Target, the single-stranded DNA-binding protein from Actinomycetes (possibly one domain of it): MSIQTRDAGAGFIATDPQLTTSESGRARFYARFGQEHFRKEDDGSFTKLETSFHHLVMFGKSAEHAAERFAKGDNFIADGYVRTSTYEKEGGMVESEEFVASRIGHDAARTRYEVDRSPRRDAVNASSFAPPAARSAPATVGL
Starting binder, 94 residues: DKLVDLIIAYMEFMIKMLEKMVKSGTATEEDLDKALKMLNESFDLMGKIMKESGLSKEEKKKFEKMFDKDWHIFIHEIDELWKIYEKQQREKNQ

A model of the two together, with the target as the first chain:
Amino acid sequence: MSIQTRDAGAGFIATDPQLTTSESGRARFYARFGQEHFRKEDDGSFTKLETSFHHLVMFGKSAEHAAERFAKGDNFIADGYVRTSTYEKEGGMVESEEFVASRIGHDAARTRYEVDRSPRRDAVNASSFAPPAARSAPATVGL
Amino acid sequence: DKLVDLIIAYMEFMIKMLEKMVKSGTATEEDLDKALKMLNESFDLMGKIMKESGLSKEEKKKFEKMFDKDWHIFIHEIDELWKIYEKQQREKNQ
Repeated sequence: MSIQTRDAGAGFIATDPQLTTSESGRARFYARFGQEHFRKEDDGSFTKLETSFHHLVMFGKSAEHAAERFAKGDNFIADGYVRTSTYEKEGGMVESEEFVASRIGHDAARTRYEVDRSPRRDAVNASSFAPPAARSAPATVGL
Repeated sequence: DKLVDLIIAYMEFMIKMLEKMVKSGTATEEDLDKALKMLNESFDLMGKIMKESGLSKEEKKKFEKMFDKDWHIFIHEIDELWKIYEKQQREKNQ
């Protein structure tokens, strides 16, 4: 089996992330993100070009996690795909392009951060408080 | 239903006010951030209203599609104003 790859998008979070929860319970993360562009000159120097801005969207549990862990200004790398949609508005058409991300991480080359590699403390603490009967599932097993 | 229509009208008004501020050069980045926050809070409220409404499963699916469309249209409108604002800031820093 060959190495499997996915499409990537990268940039910086340009607005305060927003999380919306629909009546179906599906979370949606939204933020504008920016991409810096550079031109390499003949002398090896770089000229900064105009920053482009785009829509970043995530859904479900990953959207909830992203909203908790990313803020305006954060540099990220994500895997996903570009979705283009067309919407009707007052007899005209609006075309929208967005990056729909499945996973997102902080860009280690641009961000200093610490990784908490311990078991989740809340889950461990909750488990240590649970009485034996609360953890017991003999009826569940017998189903 | 009528509350949802009021929220939509409120968002349209908010965007029109933001447009005037951006085009007159009086808008700040905070104004644009607040508009985006207000949009998403309003859509979250509409979702909660519909969840409590007792609508059929099919009616809720219909609402979800219209909800997604309207959200994308409003996001597009705010993003266009953001682009105008960003251009103004580049010109001021010249």

The site on the target is mostly strand surface, with a few loop residues at its edges. It mixes charges of both signs (Arg28, Arg32, Lys72, Lys89, Glu50, Glu98) with aromatic and polar side chains (Tyr30, Phe53, His55, Tyr87, Gln18, Thr20). The binder meets it with helices 2 and 3. Helix 2 covers the end around Gln18, Thr20 and Lys72, while helix 3 runs across Arg28, Tyr30, Arg32, Tyr87 and Glu50.

Everything here, poses and outcomes alike, is computed by structure prediction; nothing has been measured. Each trial tests one mutation on the parent sequence, meaning the best design so far.

## Trial 1: aspartate 33 to lysine

Residue 33 of the binder sits on helix 2. What happens when its negative charge becomes positive?

Prediction: the mutation comes out far behind, and the parent sequence stays. In the parent, Asp33 forms a salt bridge with the target's Lys72, though it also lies near the like-charged Asp16. With Lys33 the model no longer settles on a reliable placement. A likely reason is that lysine would repel Lys72 where aspartate attracts it.

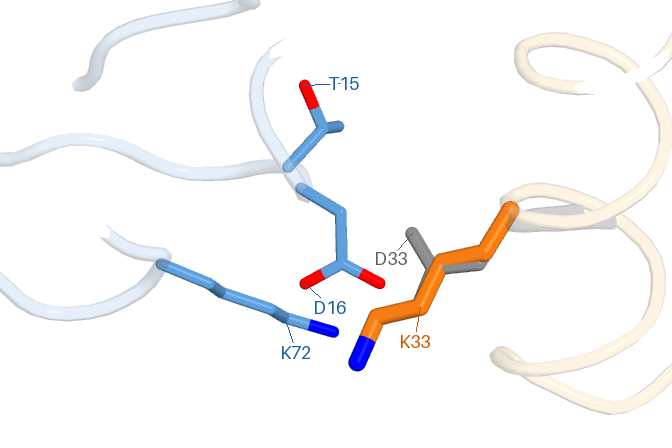
Aspartate 33 to lysine, laid onto the earlier design's pose, with the target's Thr15, Asp16 and Lys72; the old side chain is gray, the new one orange and the target's residues blue. Here and below, any dashes link polar atoms that lie close in one sampled model; the text goes by what most predictions agree on, which may be fewer bonds.

## Trial 2: phenylalanine 43 to asparagine

Further along helix 2, a large aromatic side chain is exchanged for a small polar one. Does the interface notice?

Prediction: it comes out far behind, so the parent sequence is kept. Phe43 makes only marginal contact with the target's Thr20, yet with Asn43 the predicted complex loses its dependable pose. So slight a contact doesn't explain so large a drop. Phe43 may matter more to the binder's own packing, but the contacts cannot confirm that.

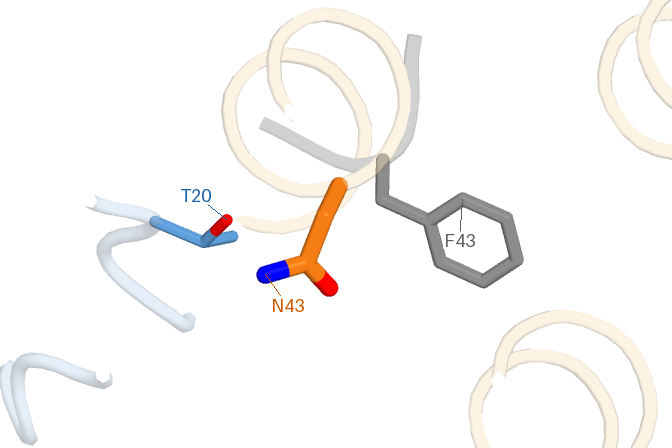
Phenylalanine 43 to asparagine, laid onto the earlier design's pose, with the target's Thr20.

## Trial 3: aspartate 68 to glutamate

On helix 3, the charge stays the same and the side chain grows by one carbon. Is that a harmless swap?

Prediction: far behind; the parent sequence is unchanged. Asp68 forms a salt bridge with the target's Arg28, and Glu68 leaves the model without a trustworthy pose. Since the charge is the same, the extra length is the likelier problem, though the contacts don't show how it does harm.

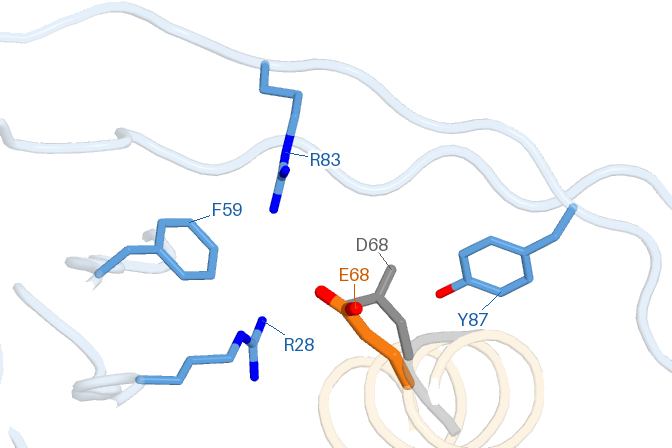
Aspartate 68 to glutamate, with the target's Arg28, Phe59, Arg83 and Tyr87.

## Trial 4: arginine 90 to glutamate

Near the end of helix 3, a positive side chain turns negative. Can this edge of the interface tolerate it?

Prediction: the mutation comes out far behind and is not carried forward. Arg90 packs against the target's Glu50 and forms a salt bridge with it. With Glu90, no placement is predicted with confidence. Two negative charges would now face each other, which probably accounts for much of the loss.

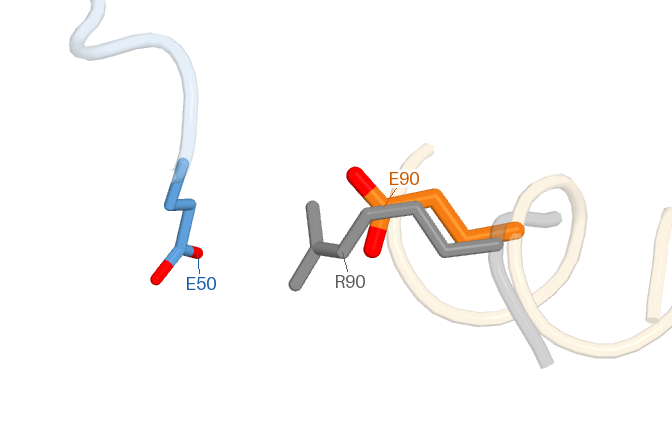
Arginine 90 to glutamate, with the target's Glu50.

## Trial 5: aspartate 79 to serine

Midway along helix 3, an acid gives way to a small neutral residue. How much does the charge matter?

Prediction: far behind, and the parent sequence stands. Asp79 pairs with the target's Arg32 in a salt bridge and also packs against His55. Serine is polar but uncharged, so it cannot replace the salt bridge, and the predicted pose becomes unreliable. Loss of the charge is the simplest inference.

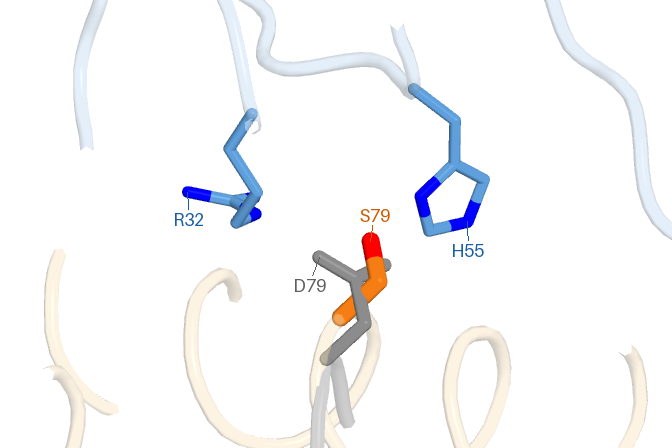
Aspartate 79 to serine, with the target's Arg32 and His55.

## Trial 6: isoleucine 75 to leucine

Two greasy side chains of equal size but different shape trade places on helix 3. Could so small a change register?

Prediction: it comes out ahead, and leucine 75 joins the parent sequence. Ile75 packs against the target's Tyr30; Leu75 keeps that contact and adds His55. Elsewhere, His72 gains packing on Glu98, while Asp68 loses its salt bridge with Arg28. The different shape probably lets leucine cover more of the aromatic surface, and the lost salt bridge is evidently affordable in the model.

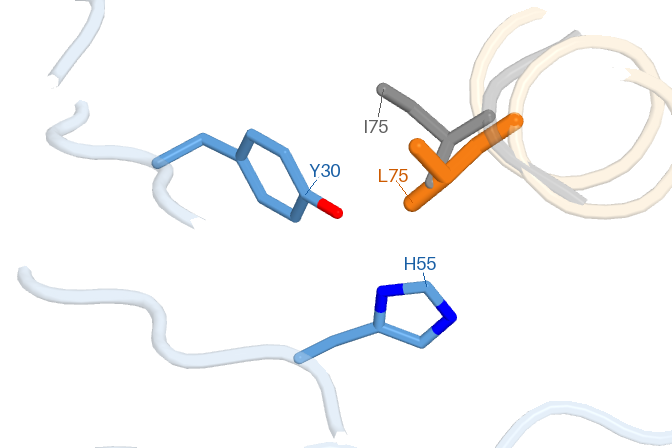
Isoleucine 75 to leucine, with the target's Tyr30 and His55.

## Trial 7: glycine 47 to proline

Residue 47 lies within helix 2. What does proline do there?

Prediction: far behind; the parent sequence, with Leu75, is retained. Gly47 only grazes the target's Ser22 and Glu23, so little direct contact is at stake, yet the confident pose disappears. Proline fits poorly inside a helix, so the damage is more likely to the binder's own shape than to any contact.

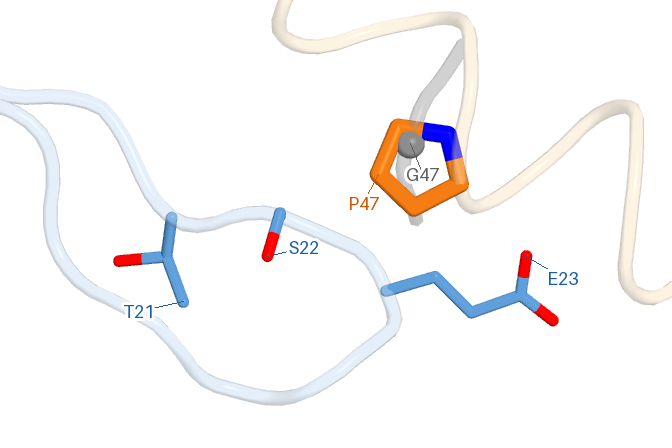
Glycine 47 to proline, with the target's Thr21, Ser22 and Glu23.

## Trial 8: asparagine 40 to threonine

One small polar residue replaces another on helix 2. Are they interchangeable?

Prediction: threonine comes out behind, so asparagine stays. Asn40 packs on the target's Gln18 and Thr20. Thr40 keeps both contacts and even gains a hydrogen bond to Gln18, but Lys37 loses its packing on Gln18 and His72 its packing on Glu98. The local gain may be outweighed by those losses, a reminder that one new hydrogen bond doesn't guarantee a better design.

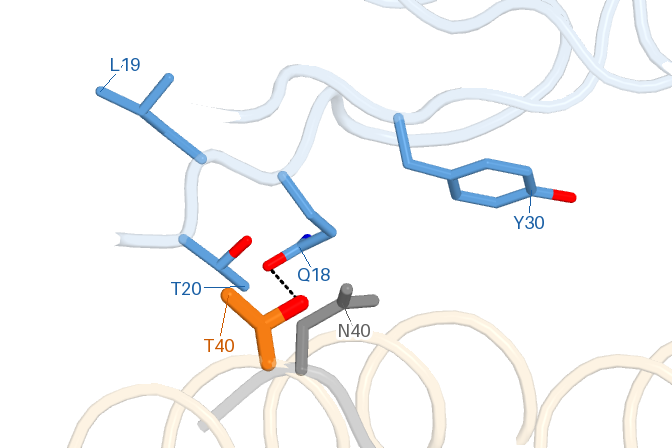
Asparagine 40 to threonine, with the target's Gln18, Leu19, Thr20 and Tyr30.

## Trial 9: glutamate 86 to tyrosine

Here an acid on helix 3 becomes a large aromatic. Is extra surface worth a charge?

Prediction: the mutation comes out behind, and the parent sequence remains. Glu86 forms a salt bridge with the target's Arg32 and packs on Phe53. Tyr86 keeps the Phe53 contact but gives up the salt bridge; His72 picks up packing on Ser96. The missing charge opposite Arg32 is the likely cost.

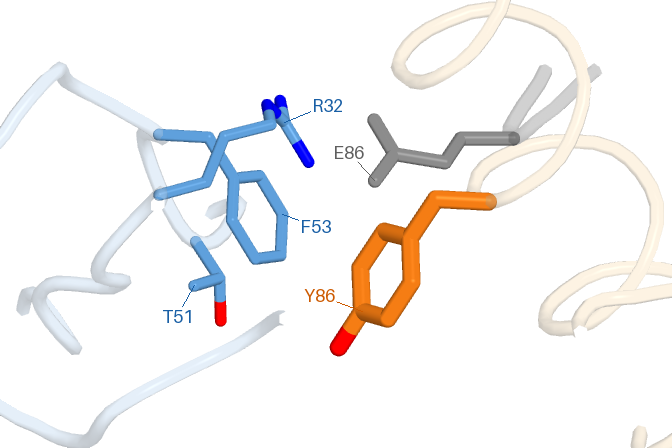
Glutamate 86 to tyrosine, with the target's Arg32, Thr51 and Phe53.

## Trial 10: lysine 51 to glutamate

Late in helix 2, a positive charge flips to negative at the rim of the interface. Does the rim care?

Prediction: it comes out far behind and is dropped. Lys51 makes only glancing contact with the target's Glu23 and Gly25. Glu51 packs on Glu23, but as a like charge. Asn40 also loses its contact with Thr20, and Asp68 its hydrogen bond to Tyr87. Repulsion from Glu23 is a reasonable explanation, and it suggests that charge can count even where contact is thin.

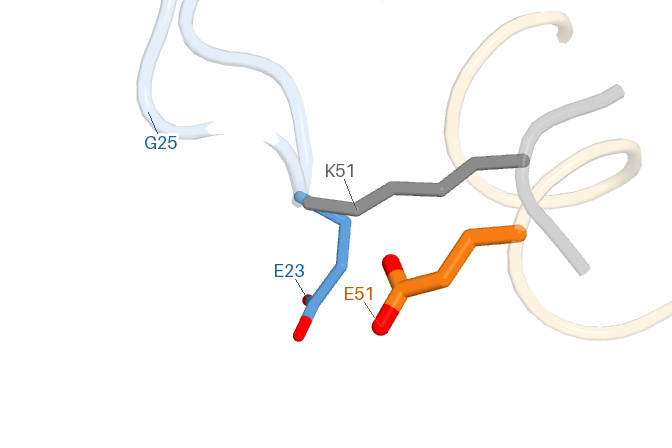
Lysine 51 to glutamate, with the target's Glu23 and Gly25.

## Trial 11: aspartate 79 to glutamine

Position 79 returns, this time with a longer neutral side chain that can still hydrogen-bond. Is polarity enough?

Prediction: far behind, with the parent sequence unchanged. Asp79's salt bridge with the target's Arg32 cannot be formed by glutamine, and the pose is no longer dependable. Serine and glutamine differ in size but both lack the charge, which strengthens the inference that the negative charge is what matters here.

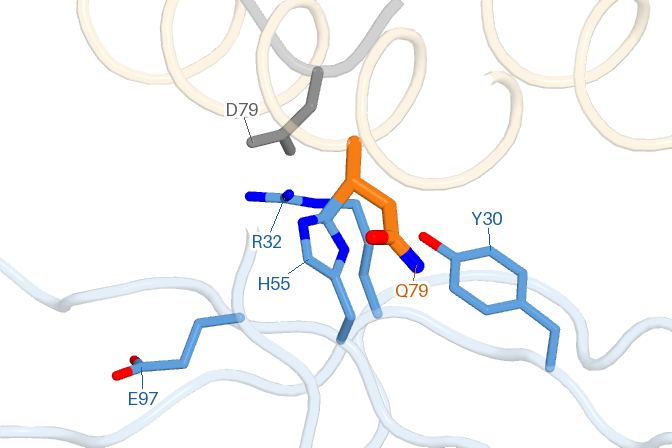
Aspartate 79 to glutamine, with the target's Tyr30, Arg32, His55 and Glu97.

## Trial 12: lysine 37 to leucine

On helix 2, a long charged side chain becomes a greasy one. Does hydrophobic bulk help at this spot?

Prediction: it comes out far behind, and lysine stays. Lys37 packs along the target's Gln18, a polar partner. With Leu37 the model finds no placement it can stand behind. Leucine offers a polar neighbour little, though one modest contact hardly accounts for the whole drop.

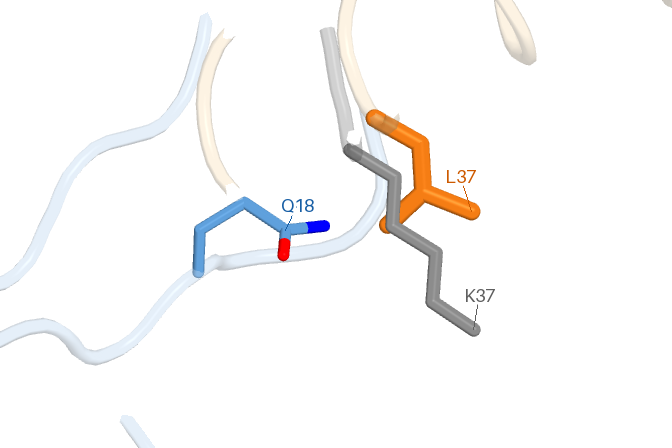
Lysine 37 to leucine, with the target's Gln18.

## Trial 13: leucine 36 to tyrosine

Leucine 36, also on helix 2, is exchanged for a bulkier aromatic. Does more surface mean a better fit?

Prediction: far behind; the parent sequence holds. Leu36 packs on the target's Thr15 and Tyr30, whereas Tyr36 shifts to Arg32 and His55. Asn40 gains hydrogen bonds to Gln18 and Arg28, but Glu29 loses its salt bridge with Lys72, and Lys69 its hydrogen bond to the backbone of Glu88. The larger ring probably doesn't fit leucine's place, and the new contacts don't make up for the disturbance.

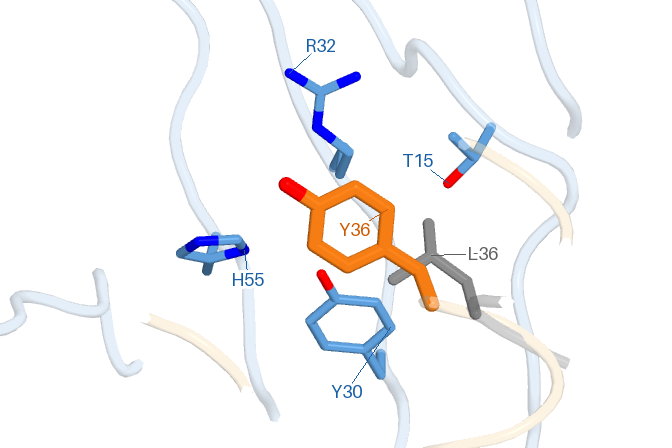
Leucine 36 to tyrosine, with the target's Thr15, Tyr30, Arg32 and His55.

## Trial 14: leucine 75 to alanine

The leucine taken up earlier on helix 3 is now cut back to a single methyl group. How much of its bulk is needed?

Prediction: the mutation comes out far behind, so Leu75 remains. Leu75 packs on the target's Tyr30 and His55; alanine is too small to fill the same space, and the confident pose is lost. Together with the earlier isoleucine, this points to a need for real hydrophobic bulk, with leucine's shape preferred.

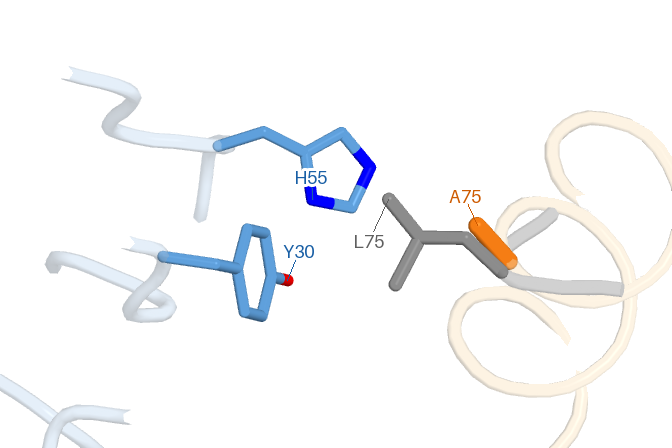
Leucine 75 to alanine, laid onto the earlier design's pose, with the target's Tyr30 and His55.

## Trial 15: serine 24 to alanine

Serine 24 is on helix 1, away from the target. Should losing its hydroxyl matter?

Prediction: it comes out level, and the parent sequence is kept. Neither Ser24 nor Ala24 holds a lasting contact with the target. His72 loses its packing on Glu98, with no visible effect on the outcome. With no direct role at the interface, a neutral result is unsurprising.

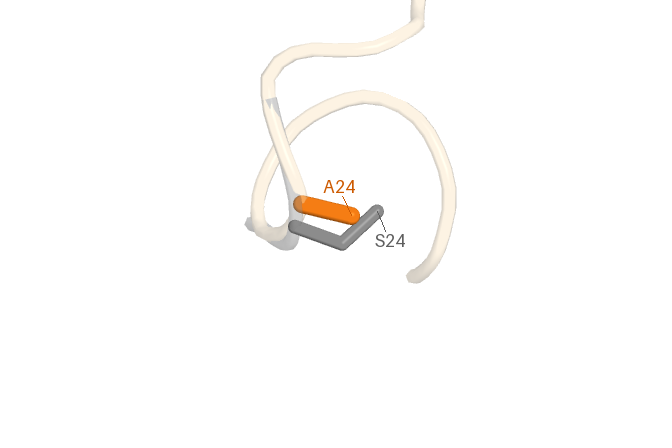
Serine 24 to alanine, with no target residue close enough to be drawn.

## Trial 16: tryptophan 82 to tyrosine

On helix 3, the largest aromatic side chain is replaced by a smaller one bearing a hydroxyl. Is that a loss of grip?

Prediction: tyrosine comes out far ahead and enters the parent sequence beside Leu75. Trp82 packs on the target's Thr15 and Arg32, and Tyr82 keeps only Arg32. Asn40 also loses Thr20, and His72 loses Glu98. Fewer contacts with a much better outcome means the contacts don't explain the gain; a smaller ring may simply fit better.

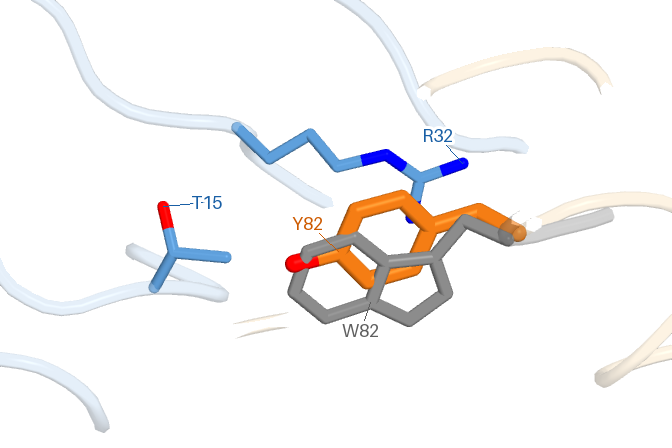
Tryptophan 82 to tyrosine, with the target's Thr15 and Arg32.

## Trial 17: tyrosine 82 to glutamate

The new tyrosine now gives way to an acid, with the target's arginine 32 close by. Would a negative charge do better?

Prediction: far behind, and Tyr82 stays. Tyr82 packs on Arg32. Opposite charge might look attractive there, but Glu82 leaves the model without a convincing pose. Losing the aromatic ring seems to cost more than a possible charge pairing could return.

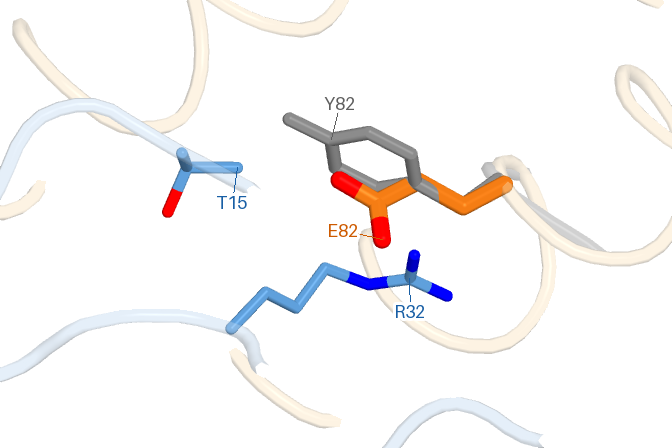
Tyrosine 82 to glutamate, laid onto the earlier design's pose, with the target's Thr15 and Arg32.

## Trial 18: tryptophan 71 to glutamate

Another aromatic on helix 3 is traded for an acid. Does it behave like position 82?

Prediction: it comes out level, so the parent sequence is not replaced. Trp71 packs on the target's Arg28 and Tyr30. Glu71 keeps Arg28 and adds a salt bridge with it, but gives up Tyr30 and sits near the like-charged Glu23. Leu36 gains packing on Arg32, while Leu75 loses His55. Attraction to Arg28 plausibly offsets the lost aromatic surface.

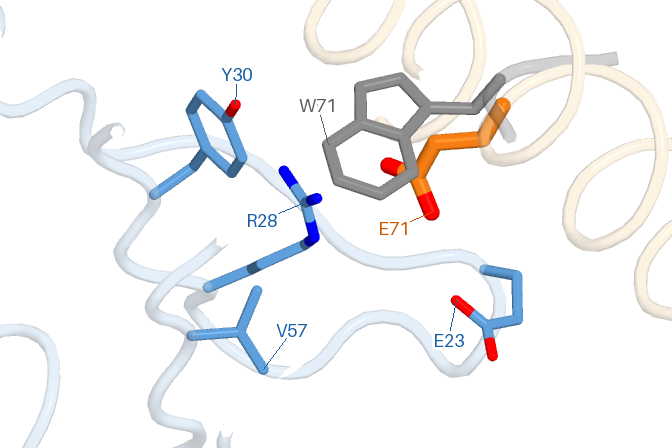
Tryptophan 71 to glutamate, with the target's Glu23, Arg28, Tyr30 and Val57.

## Trial 19: tyrosine 82 to isoleucine

Position 82 comes up again, with a greasy side chain that has no ring. Is hydrophobicity sufficient?

Prediction: isoleucine comes out far behind, and the parent sequence keeps Tyr82. The packing of Tyr82 on the target's Arg32 isn't reliably replaced, and no firm pose emerges. Since tryptophan is workable here, tyrosine much better, and both glutamate and isoleucine fail, an aromatic ring appears to be what the position needs.

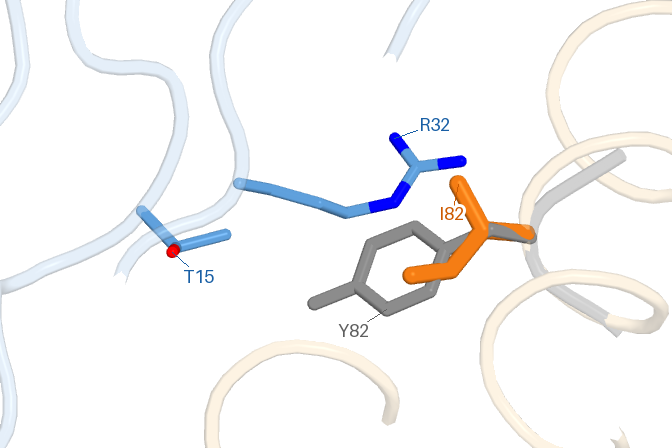
Tyrosine 82 to isoleucine, laid onto the earlier design's pose, with the target's Thr15 and Arg32.

## The final design

The best design carries two mutations, isoleucine 75 to leucine and tryptophan 82 to tyrosine, and comes out far ahead of the starting binder in the prediction.

Final binder: DKLVDLIIAYMEFMIKMLEKMVKSGTATEEDLDKALKMLNESFDLMGKIMKESGLSKEEKKKFEKMFDKDWHIFLHEIDELYKIYEKQQREKNQ

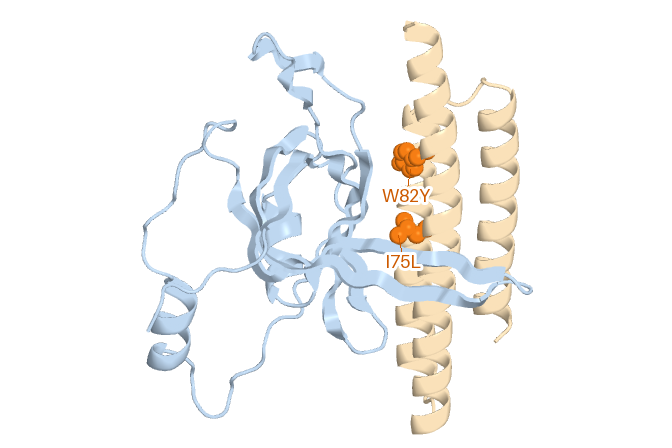
The whole final complex, with the target pale blue, the binder pale orange, and the side chains that differ from the start shown as orange spheres.

## What this target wants from a binder

The predictions favor a helix 3 that places matched charges around a hydrophobic and aromatic center. At position 75, leucine suits the target's Tyr30 and His55; isoleucine is somewhat weaker, and alanine too small. At position 82, an aromatic ring beside Arg32 is favored, tyrosine well above tryptophan. Position 71 is more forgiving, since tryptophan and glutamate come out level.

Charges should answer the target's own. An acid is favored at 79 and 86, facing Arg32, and at 33, facing Lys72; arginine is favored at 90, facing Glu50. At 68, aspartate is preferred to glutamate, although its salt bridge with Arg28 can be lost without harm. On helix 2, the predictions favor keeping Leu36, Lys37 and Asn40, which cover Thr15, Tyr30 and Gln18.

What to avoid follows from the same trials: like charges facing Lys72, Glu50 or Glu23, neutral replacements for Asp79, an oversized ring at 36, and proline within helix 2. Phe43 is also best left alone, even though its contacts don't show why. Finally, contact counting is a poor guide by itself: the largest predicted gain comes with fewer contacts, and an added hydrogen bond at position 40 accompanies a weaker prediction.